Substitutions in a nanobody directed at the toxin RelE

Target, the addiction module toxin RelE from Alphaproteobacteria: MPEVVFGPAARVEIAEAAAWYEARRAGLGEAFVAEIDHIVGRMKSNSRQFPVLHRGIRRALLRHFPYGLFFLIHPDVIHVLACFHSSRDPRGWRERG

Starting nanobody (VHH): QVQLVESGGGLVQAGGSLRLSCAASGRDVSDDAMGWFRQAPGKEREFVAVVSGDSIIIDYAHSVKGRFTISRDNAKNTVYLQMNSLKPEDTAVYYCAVYDDDDNGNTIIYWGQGTQVTVSS

The predicted pose of the binder on its target:
């Protein structure tokens, strides 16, 4: 099972999003983090189930929140680089098809 | 295929700075993630930094965050690593990487030959 590692930027982005959701409604930040944890489990099981966004970078969309996790696959490590709201998604607003 | 040539390595005293460059040829890499790894003697190659093609996604290893800056110039098909406040533990061969995917969706990493960085105390 590959190790999943969160880079510094991704850690901050997740923490900020979770805090924002918790301020909206108690327990919502916990639900956000729980969905991140679920995606981490899926990455460990089959990281290739998530589509390639850029060459090398894959995107895993959260089911109940408008966020995506962006990650790279290295030989023994899955490296989560970013957690962006859909409005920041590099491909989401630039793609036409 | 893409070929990667690193330059800018050398010997520097602790606290000094170096700027590494990696020129890509053989294809346009503007839409590819590019990064830097390093390997010290007797250690495994380790991640240093990565930048997406549009420079929106950038990340660093914890050990270099705040001291190193990755950037790219797509007009020159080149990625850079500005290394400041260098420490003896930064001594390693530094490798440029370009990410790609094969027809089956597996990640492929193309590597340069590396450039030596030596930081004396």
């Amino acid at each position: 099972m590959p190790e999943v590692v969160f880079g510094p930027a991704a850690r901050v982005e997740i923490a900020e999003a979770a805090a924002w959701y918790e301020a909206r409604r108690a327990g919502l930040g916990e639900a956000f983090v729980a969905e991140i944890d679920h995606i981490v489990g899926r990455m460990k099981s089959n990281s290739r189930q998530f589509p390639v966004l850029h060459r090398g970078i894959r995107r895993a969309l959260l089911r109940h929140f408008p966020y995506g996790l962006f990650f790279l696959i290295h030989p023994d490590v899955i490296h989560v680089l970013a957690c962006f709201h859909s409005s920041r998604d590099p491909r989401g607003w630039r793609e036409r098809g | 295929q893409v070929q990667l040539v690193e330059s800018g390595g050398g010997l520097v005293q602790a606290g000094g700075s170096l700027r590494l460059s990696c020129a890509a040829s053989g294809r346009d890499v503007s839409d590819d993630a590019m990064g830097w790894f390093r390997q010290a003697p007797g250690k495994e190659r380790e991640f240093v930094a990565v930048v997406s093609g549009d420079s929106i996604i950038i990340d660093y290893a914890h050990s270099v965050k705040g001291r190193f800056t990755i950037s790219r110039d797509n007009a020159k098909n080149t990625v850079y690593l500005q290394m400041n406040s260098l420490k003896p533990e930064d001594t390693a061969v530094y490798y440029c990487a370009v990410y790609d995917d094969d027809d089956n969706g597996n990640t492929i990493i193309y590597w340069g030959q590396g450039t030596q960085v030596t930081v004396s105390s």

The site comprises a hydrophobic patch (target I57, F70, L72, L81 and F84), arginines (target R48, R55 and R58) and histidines (target H54, H74 and H79). Initially, CDR2 covers much of the patch, CDR1 meets target R55, CDR3 reaches all three arginines, and framework F37 and F47 rest against target H74 and H79, respectively.

All structures and binding effects here are computed, not measured. Numbering is sequential along each chain, not by an antibody scheme, and residues belong to the binder unless marked as the target's.

Candidate 1. D32N+G105N alters an aspartate salt-bridged to target R55 and a glycine whose backbone hydrogen-bonds to target R58. Introduced into the starting binder, the pair improves predicted affinity and is kept. N32 stays against target R55 without the bridge, N105 adds hydrogen bonds to target R48 and R58, and D101 now pairs with target R58. This richer polar network plausibly outweighs the lost bridge.

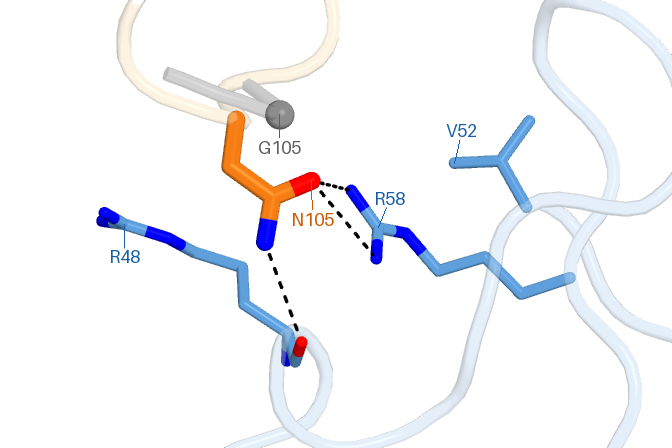
G105N beside target R48, V52 and R58, with the old residue gray, the new one orange and the target's residues blue. Throughout, dashed lines are the polar contacts of just the one model drawn; the description keeps to bonds found in a majority of the models.

Candidate 2. In I57L+D101G, the original isoleucine touches target I57, F70, L81 and F84, while the aspartate contacts target V52, G56 and R58. Modelled against the target, the variant loses affinity and is set aside. L57 retains only target L81 and F84, and G101 makes little contact. Losing the aspartate's hydrogen bond and salt bridge may be the main cost.

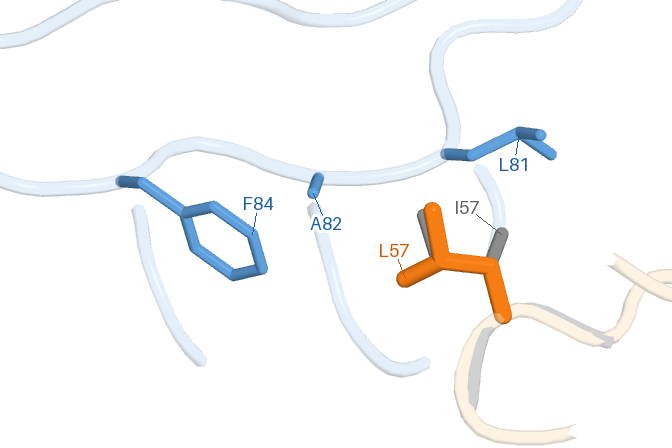
I57L near target L81, A82 and F84, with the old binder laid onto the new pose.

Candidate 3. N32Q+S52Q lengthens an asparagine lying against target R55 and a serine that grazes target H54 and I57. Predicted binding is far weaker than in the best design so far, and the pair is dropped. No reliable pose emerges, so crowding by the glutamines is only a conjecture.

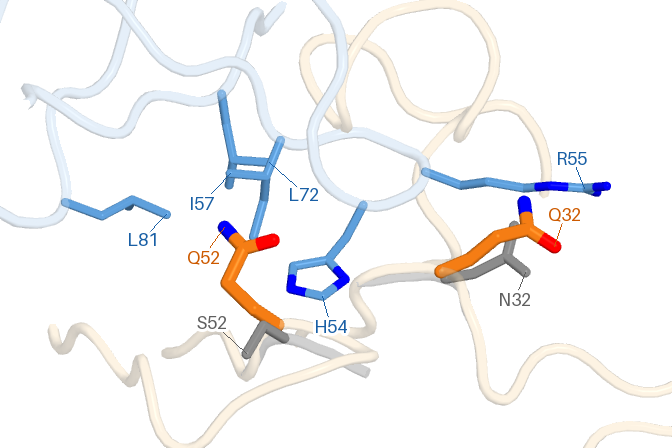
N32Q+S52Q laid onto the earlier design's pose, near target H54, R55 and I57.

Candidate 4. I57L+D101E revisits the isoleucine on the hydrophobic patch and the aspartate bridged to target R58. The pair appears to leave predicted affinity higher, and it is carried forward. L57 touches target I57, F70 and F84. E101 gives up the bridge but keeps the hydrogen bond to the target G56 backbone and lies along target V52 and R55. Candidate 2 differs only at position 101, so glutamate is favored over glycine there, probably because it reaches this target loop.

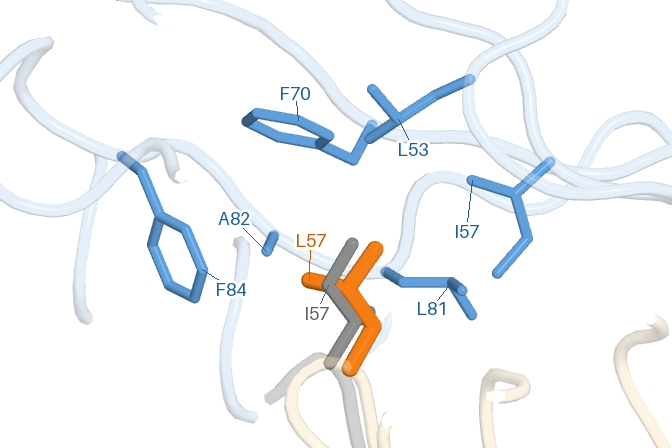
I57L among target I57, F70, L81 and F84.

Candidate 5. G53A+I108T changes two residues with no steady target contact. Computed binding gets better, and both substitutions are retained. The new methyl of A53 rests on target H54, and L57 gains target L81, while T108 still makes no steady contact. The added packing may explain the gain, though an indirect contribution from T108 cannot be excluded.

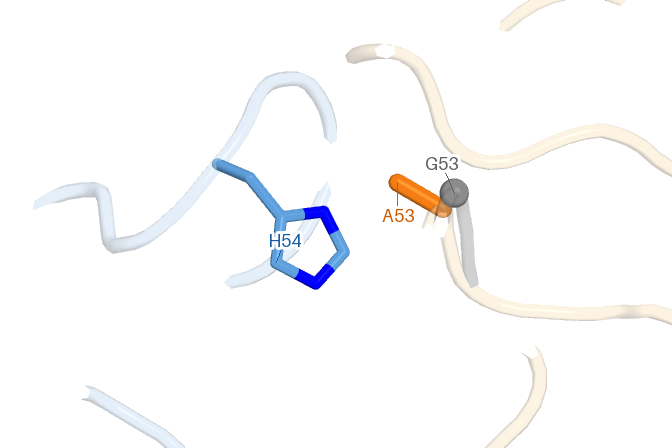
G53A beside target H54.

Candidate 6. D59A+N106Q replaces an aspartate hydrogen-bonded to target H79 and an asparagine that only brushes target R48. The prediction is an affinity loss, and neither is kept. Q106 settles against target R48, but A59 scarcely reaches target H79 or L81. The new packing probably fails to repay the lost hydrogen bond.

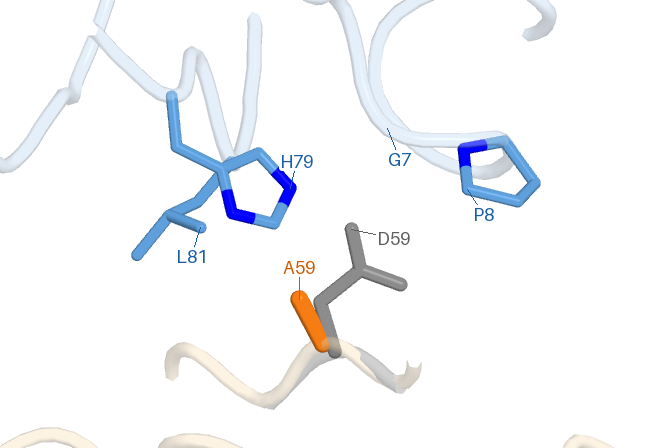
D59A near target G7, P8, H79 and L81.

Candidate 7. N32F+L57V changes the asparagine against target R55 and the leucine spanning target I57, F70, L81 and F84. Together they severely compromise predicted affinity and are discarded. F32 still meets target R55, while the shorter V57 no longer reaches target I57, and F37 and I109 leave target P75. An underfilled patch or aromatic bulk in CDR1 could be responsible.

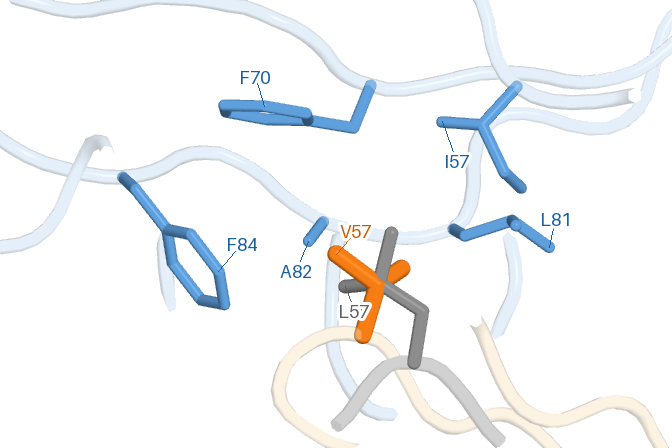
L57V among target I57, F70, L81 and F84.

Candidate 8. D54R+N105E replaces an aspartate at the fringe of target P90 and the asparagine bonded to target R48 and R58. The modelled variant suffers a large loss in affinity and is not retained. R54 merely grazes target E95, and E105 keeps only its backbone bond to target R58. Although nearby arginines might seem to invite an acid, a carboxylate cannot donate a hydrogen bond to the target R48 backbone, which may explain the loss.

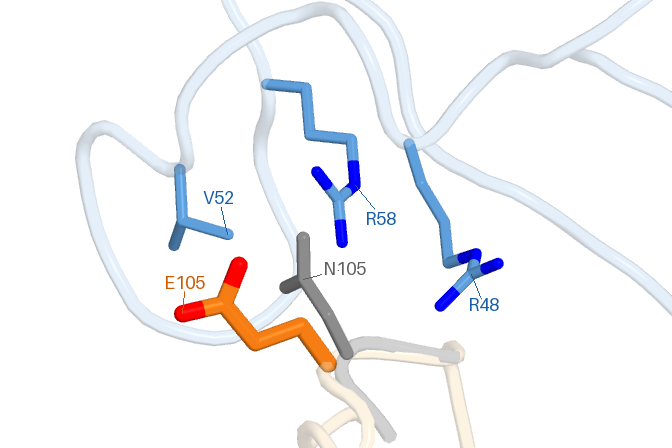
N105E beside target R48, V52 and R58.

Candidate 9. V50I+T107L enlarges residues resting on target L72 and I73, respectively. Binding is expected to be far weaker than in the best design so far, which stands. Both contacts persist and I50 adds target L81, but L57 loses that same residue, S52 loses target I57, and F37 loses target P75. The extra bulk may unseat neighboring side chains.

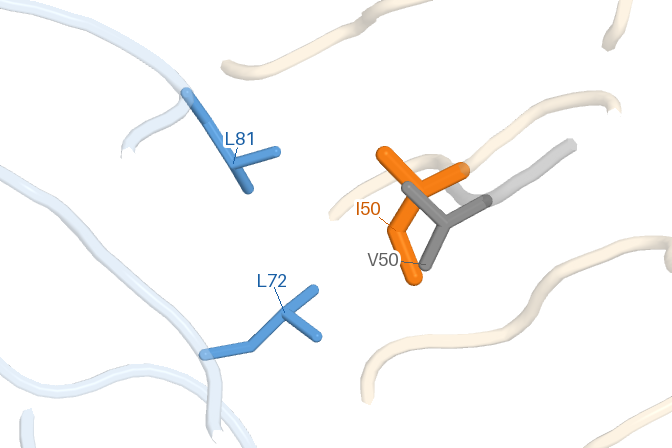
V50I beside target L72 and L81.

Candidate 10. Y99N+T107P replaces a tyrosine that lies against target L72 and H74, hydrogen-bonding to the latter, and the threonine on target I73. The pair leaves computed affinity far lower and is dropped. The complex cannot be modelled with confidence. Removal of the ring and proline's restriction of the CDR3 backbone are both possible causes.

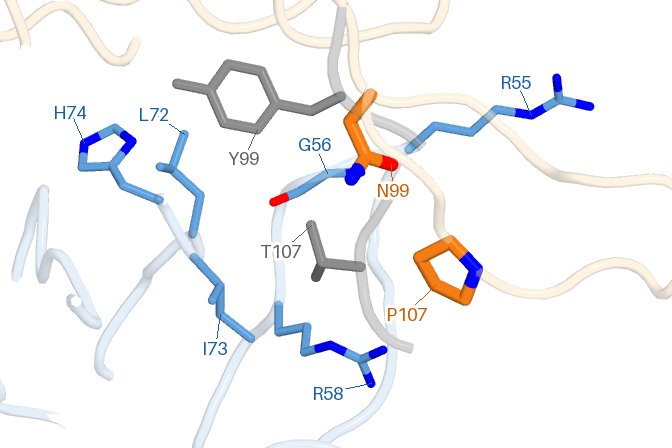
Y99N+T107P laid onto the earlier design's pose, near target L72, I73 and H74.

Candidate 11. I56M+N105G changes an isoleucine nestled against target F84, P90 and W93 and the asparagine linking target R48 and R58. Here predicted binding gets worse, and neither is adopted. M56 only skims target F84 and R88, while G105 retains just the backbone bond to target R58. Looser packing and lost hydrogen bonds may both contribute.

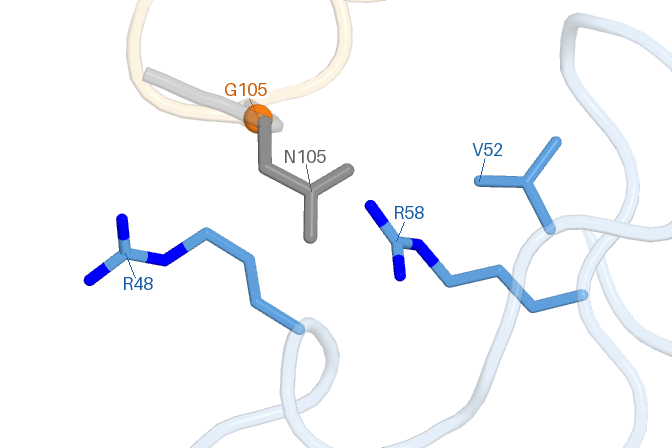
N105G beside target R48, V52 and R58.

Candidate 12. S52D+D54S exchanges a serine touching target I57 and an aspartate marginally near target P90. Predicted affinity is about level, so the best design so far is unchanged. D52 keeps target I57 and hydrogen-bonds to target H54, which S54 brushes, and D31 gains a salt bridge to target R94. The cost of stripping water from these charges may offset the new bonds.

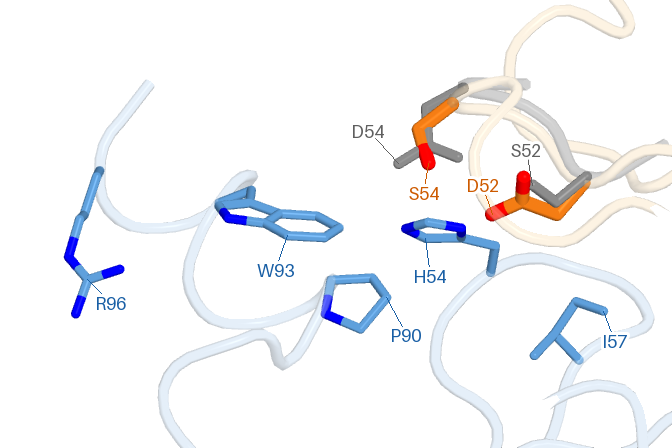
S52D+D54S near target H54, I57 and P90.

Candidate 13. L57I+T107I alters the leucine on the hydrophobic patch and the threonine against target I73. Placed in the binder, the pair sharply reduces modelled affinity and is rejected. Both positions keep their partners. Elsewhere F37, F47 and S52 lose contacts while V50, D59 and E101 gain others, so the contacts do not readily explain so large a loss.

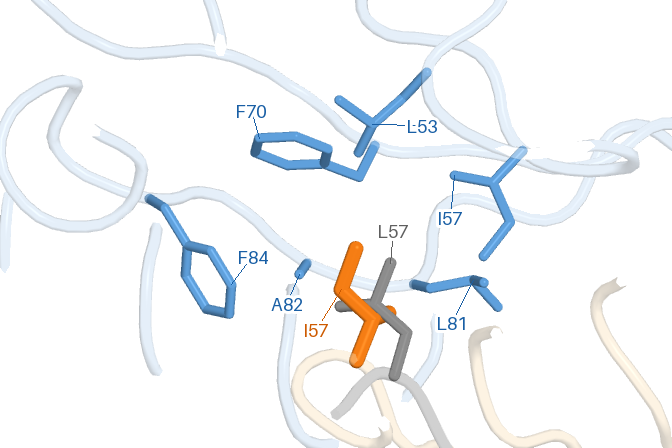
L57I among target I57, F70, L81 and F84.

Candidate 14. E101S+N105D changes the glutamate along target V52, R55 and G56 and the asparagine bonded to target R48 and R58. Evaluated against the target, it shows a large predicted loss and is set aside. S101 no longer reaches target R55, and D105 keeps only its backbone bond to target R58. Aspartate matches asparagine in size, which suggests that the amide chemistry matters, although shortening residue 101 may share the blame.

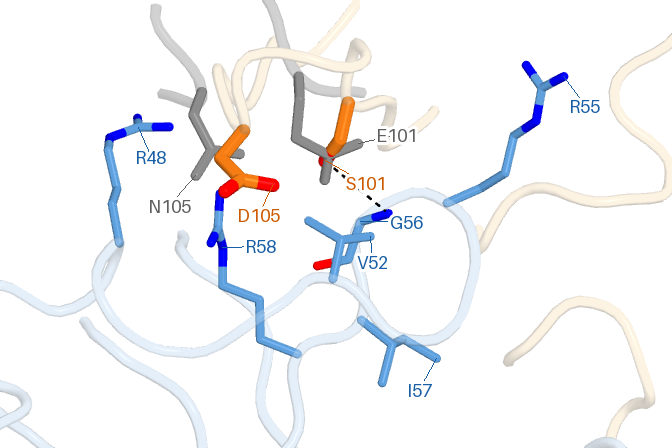
E101S+N105D near target R48, V52, R55, G56 and R58.

Candidate 15. N32D+E101Q modifies two residues in contact with target R55, the second also touching target V52 and G56. Computed binding is much weaker than in the best design so far, and the pair is discarded. D32 regains its salt bridge to target R55, while Q101 loses contact with that arginine. The restored bridge evidently does not suffice, and the fit around target R55 may matter more.

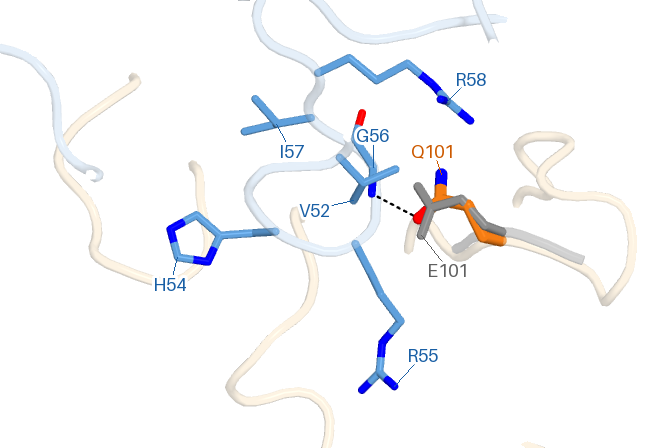
E101Q near target V52, R55, G56 and R58.

Candidate 16. L57I+N106D replaces the leucine on the patch and the asparagine at the edge of target R48. Expected affinity ends up lower, and neither is kept. D106 forms a salt bridge with target R48, but N105 loses its bond to that residue's backbone, and binder I57 misses target I57. The bridge may compete with the existing network, or isoleucine's branching may suit the patch less well.

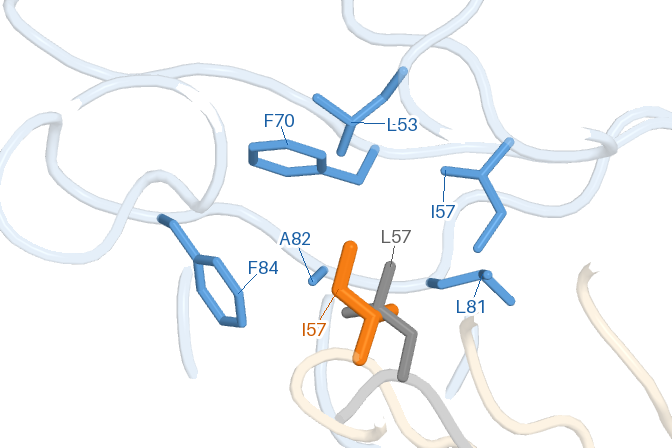
L57I with target I57, F70, L81 and F84.

Candidate 17. D31R+I109V changes a residue whose backbone bonds to that of target R55 and an isoleucine resting on target P75. Modelled binding gets worse, and the pair is dropped. R31 preserves the backbone bond, but D100 loses its salt bridge to target R55, and V109 hardly reaches target P75. Added positive charge near an arginine and thinner packing are both plausible causes.

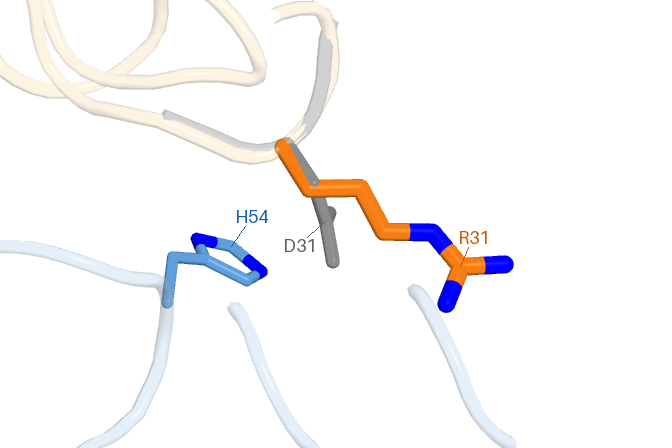
D31R near target H54.

The best design overall is candidate 5, which carries D32N+G53A+I57L+D101E+G105N+I108T. It is predicted to bind far better than the starting nanobody, and its interface is modelled with confidence.

Final sequence: QVQLVESGGGLVQAGGSLRLSCAASGRDVSDNAMGWFRQAPGKEREFVAVVSADSILIDYAHSVKGRFTISRDNAKNTVYLQMNSLKPEDTAVYYCAVYDEDDNNNTTIYWGQGTQVTVSS

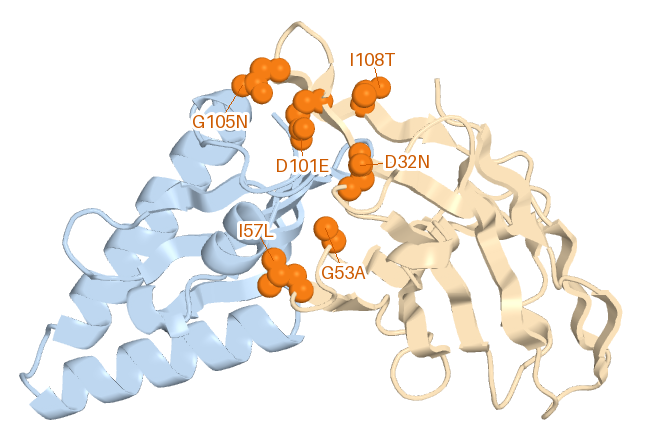
The final complex, with the target pale blue, the binder pale orange and the side chains that differ from the start as orange spheres.

Because substitutions come in pairs, most single-position preferences are inferences. On the hydrophobic face, the predictions favor closely fitted aliphatic side chains: L57 across target I57, F70, L81 and F84, I56 against target F84, P90 and W93, and V50 on target L72. A small A53 meets target H54. Along the target's stretch from L72 to H79, the favored design keeps aromatic F37, F47 and Y99, hydrogen-bonding D59, and the packing of T107 and I109.

Around the arginines, the predictions favor well-placed hydrogen bonds over extra negative charge. That means an amide at 105 for target R48 and R58, glutamate at 101 along target V52, R55 and G56, and neutral N32 with acidic D100 at target R55. They argue against acids or glycine at 105, glycine at 101, trimming of 57, 59, 99 or 109, and extra bulk at 32, 50 or 107. A new salt bridge does not by itself signal better predicted binding to this target.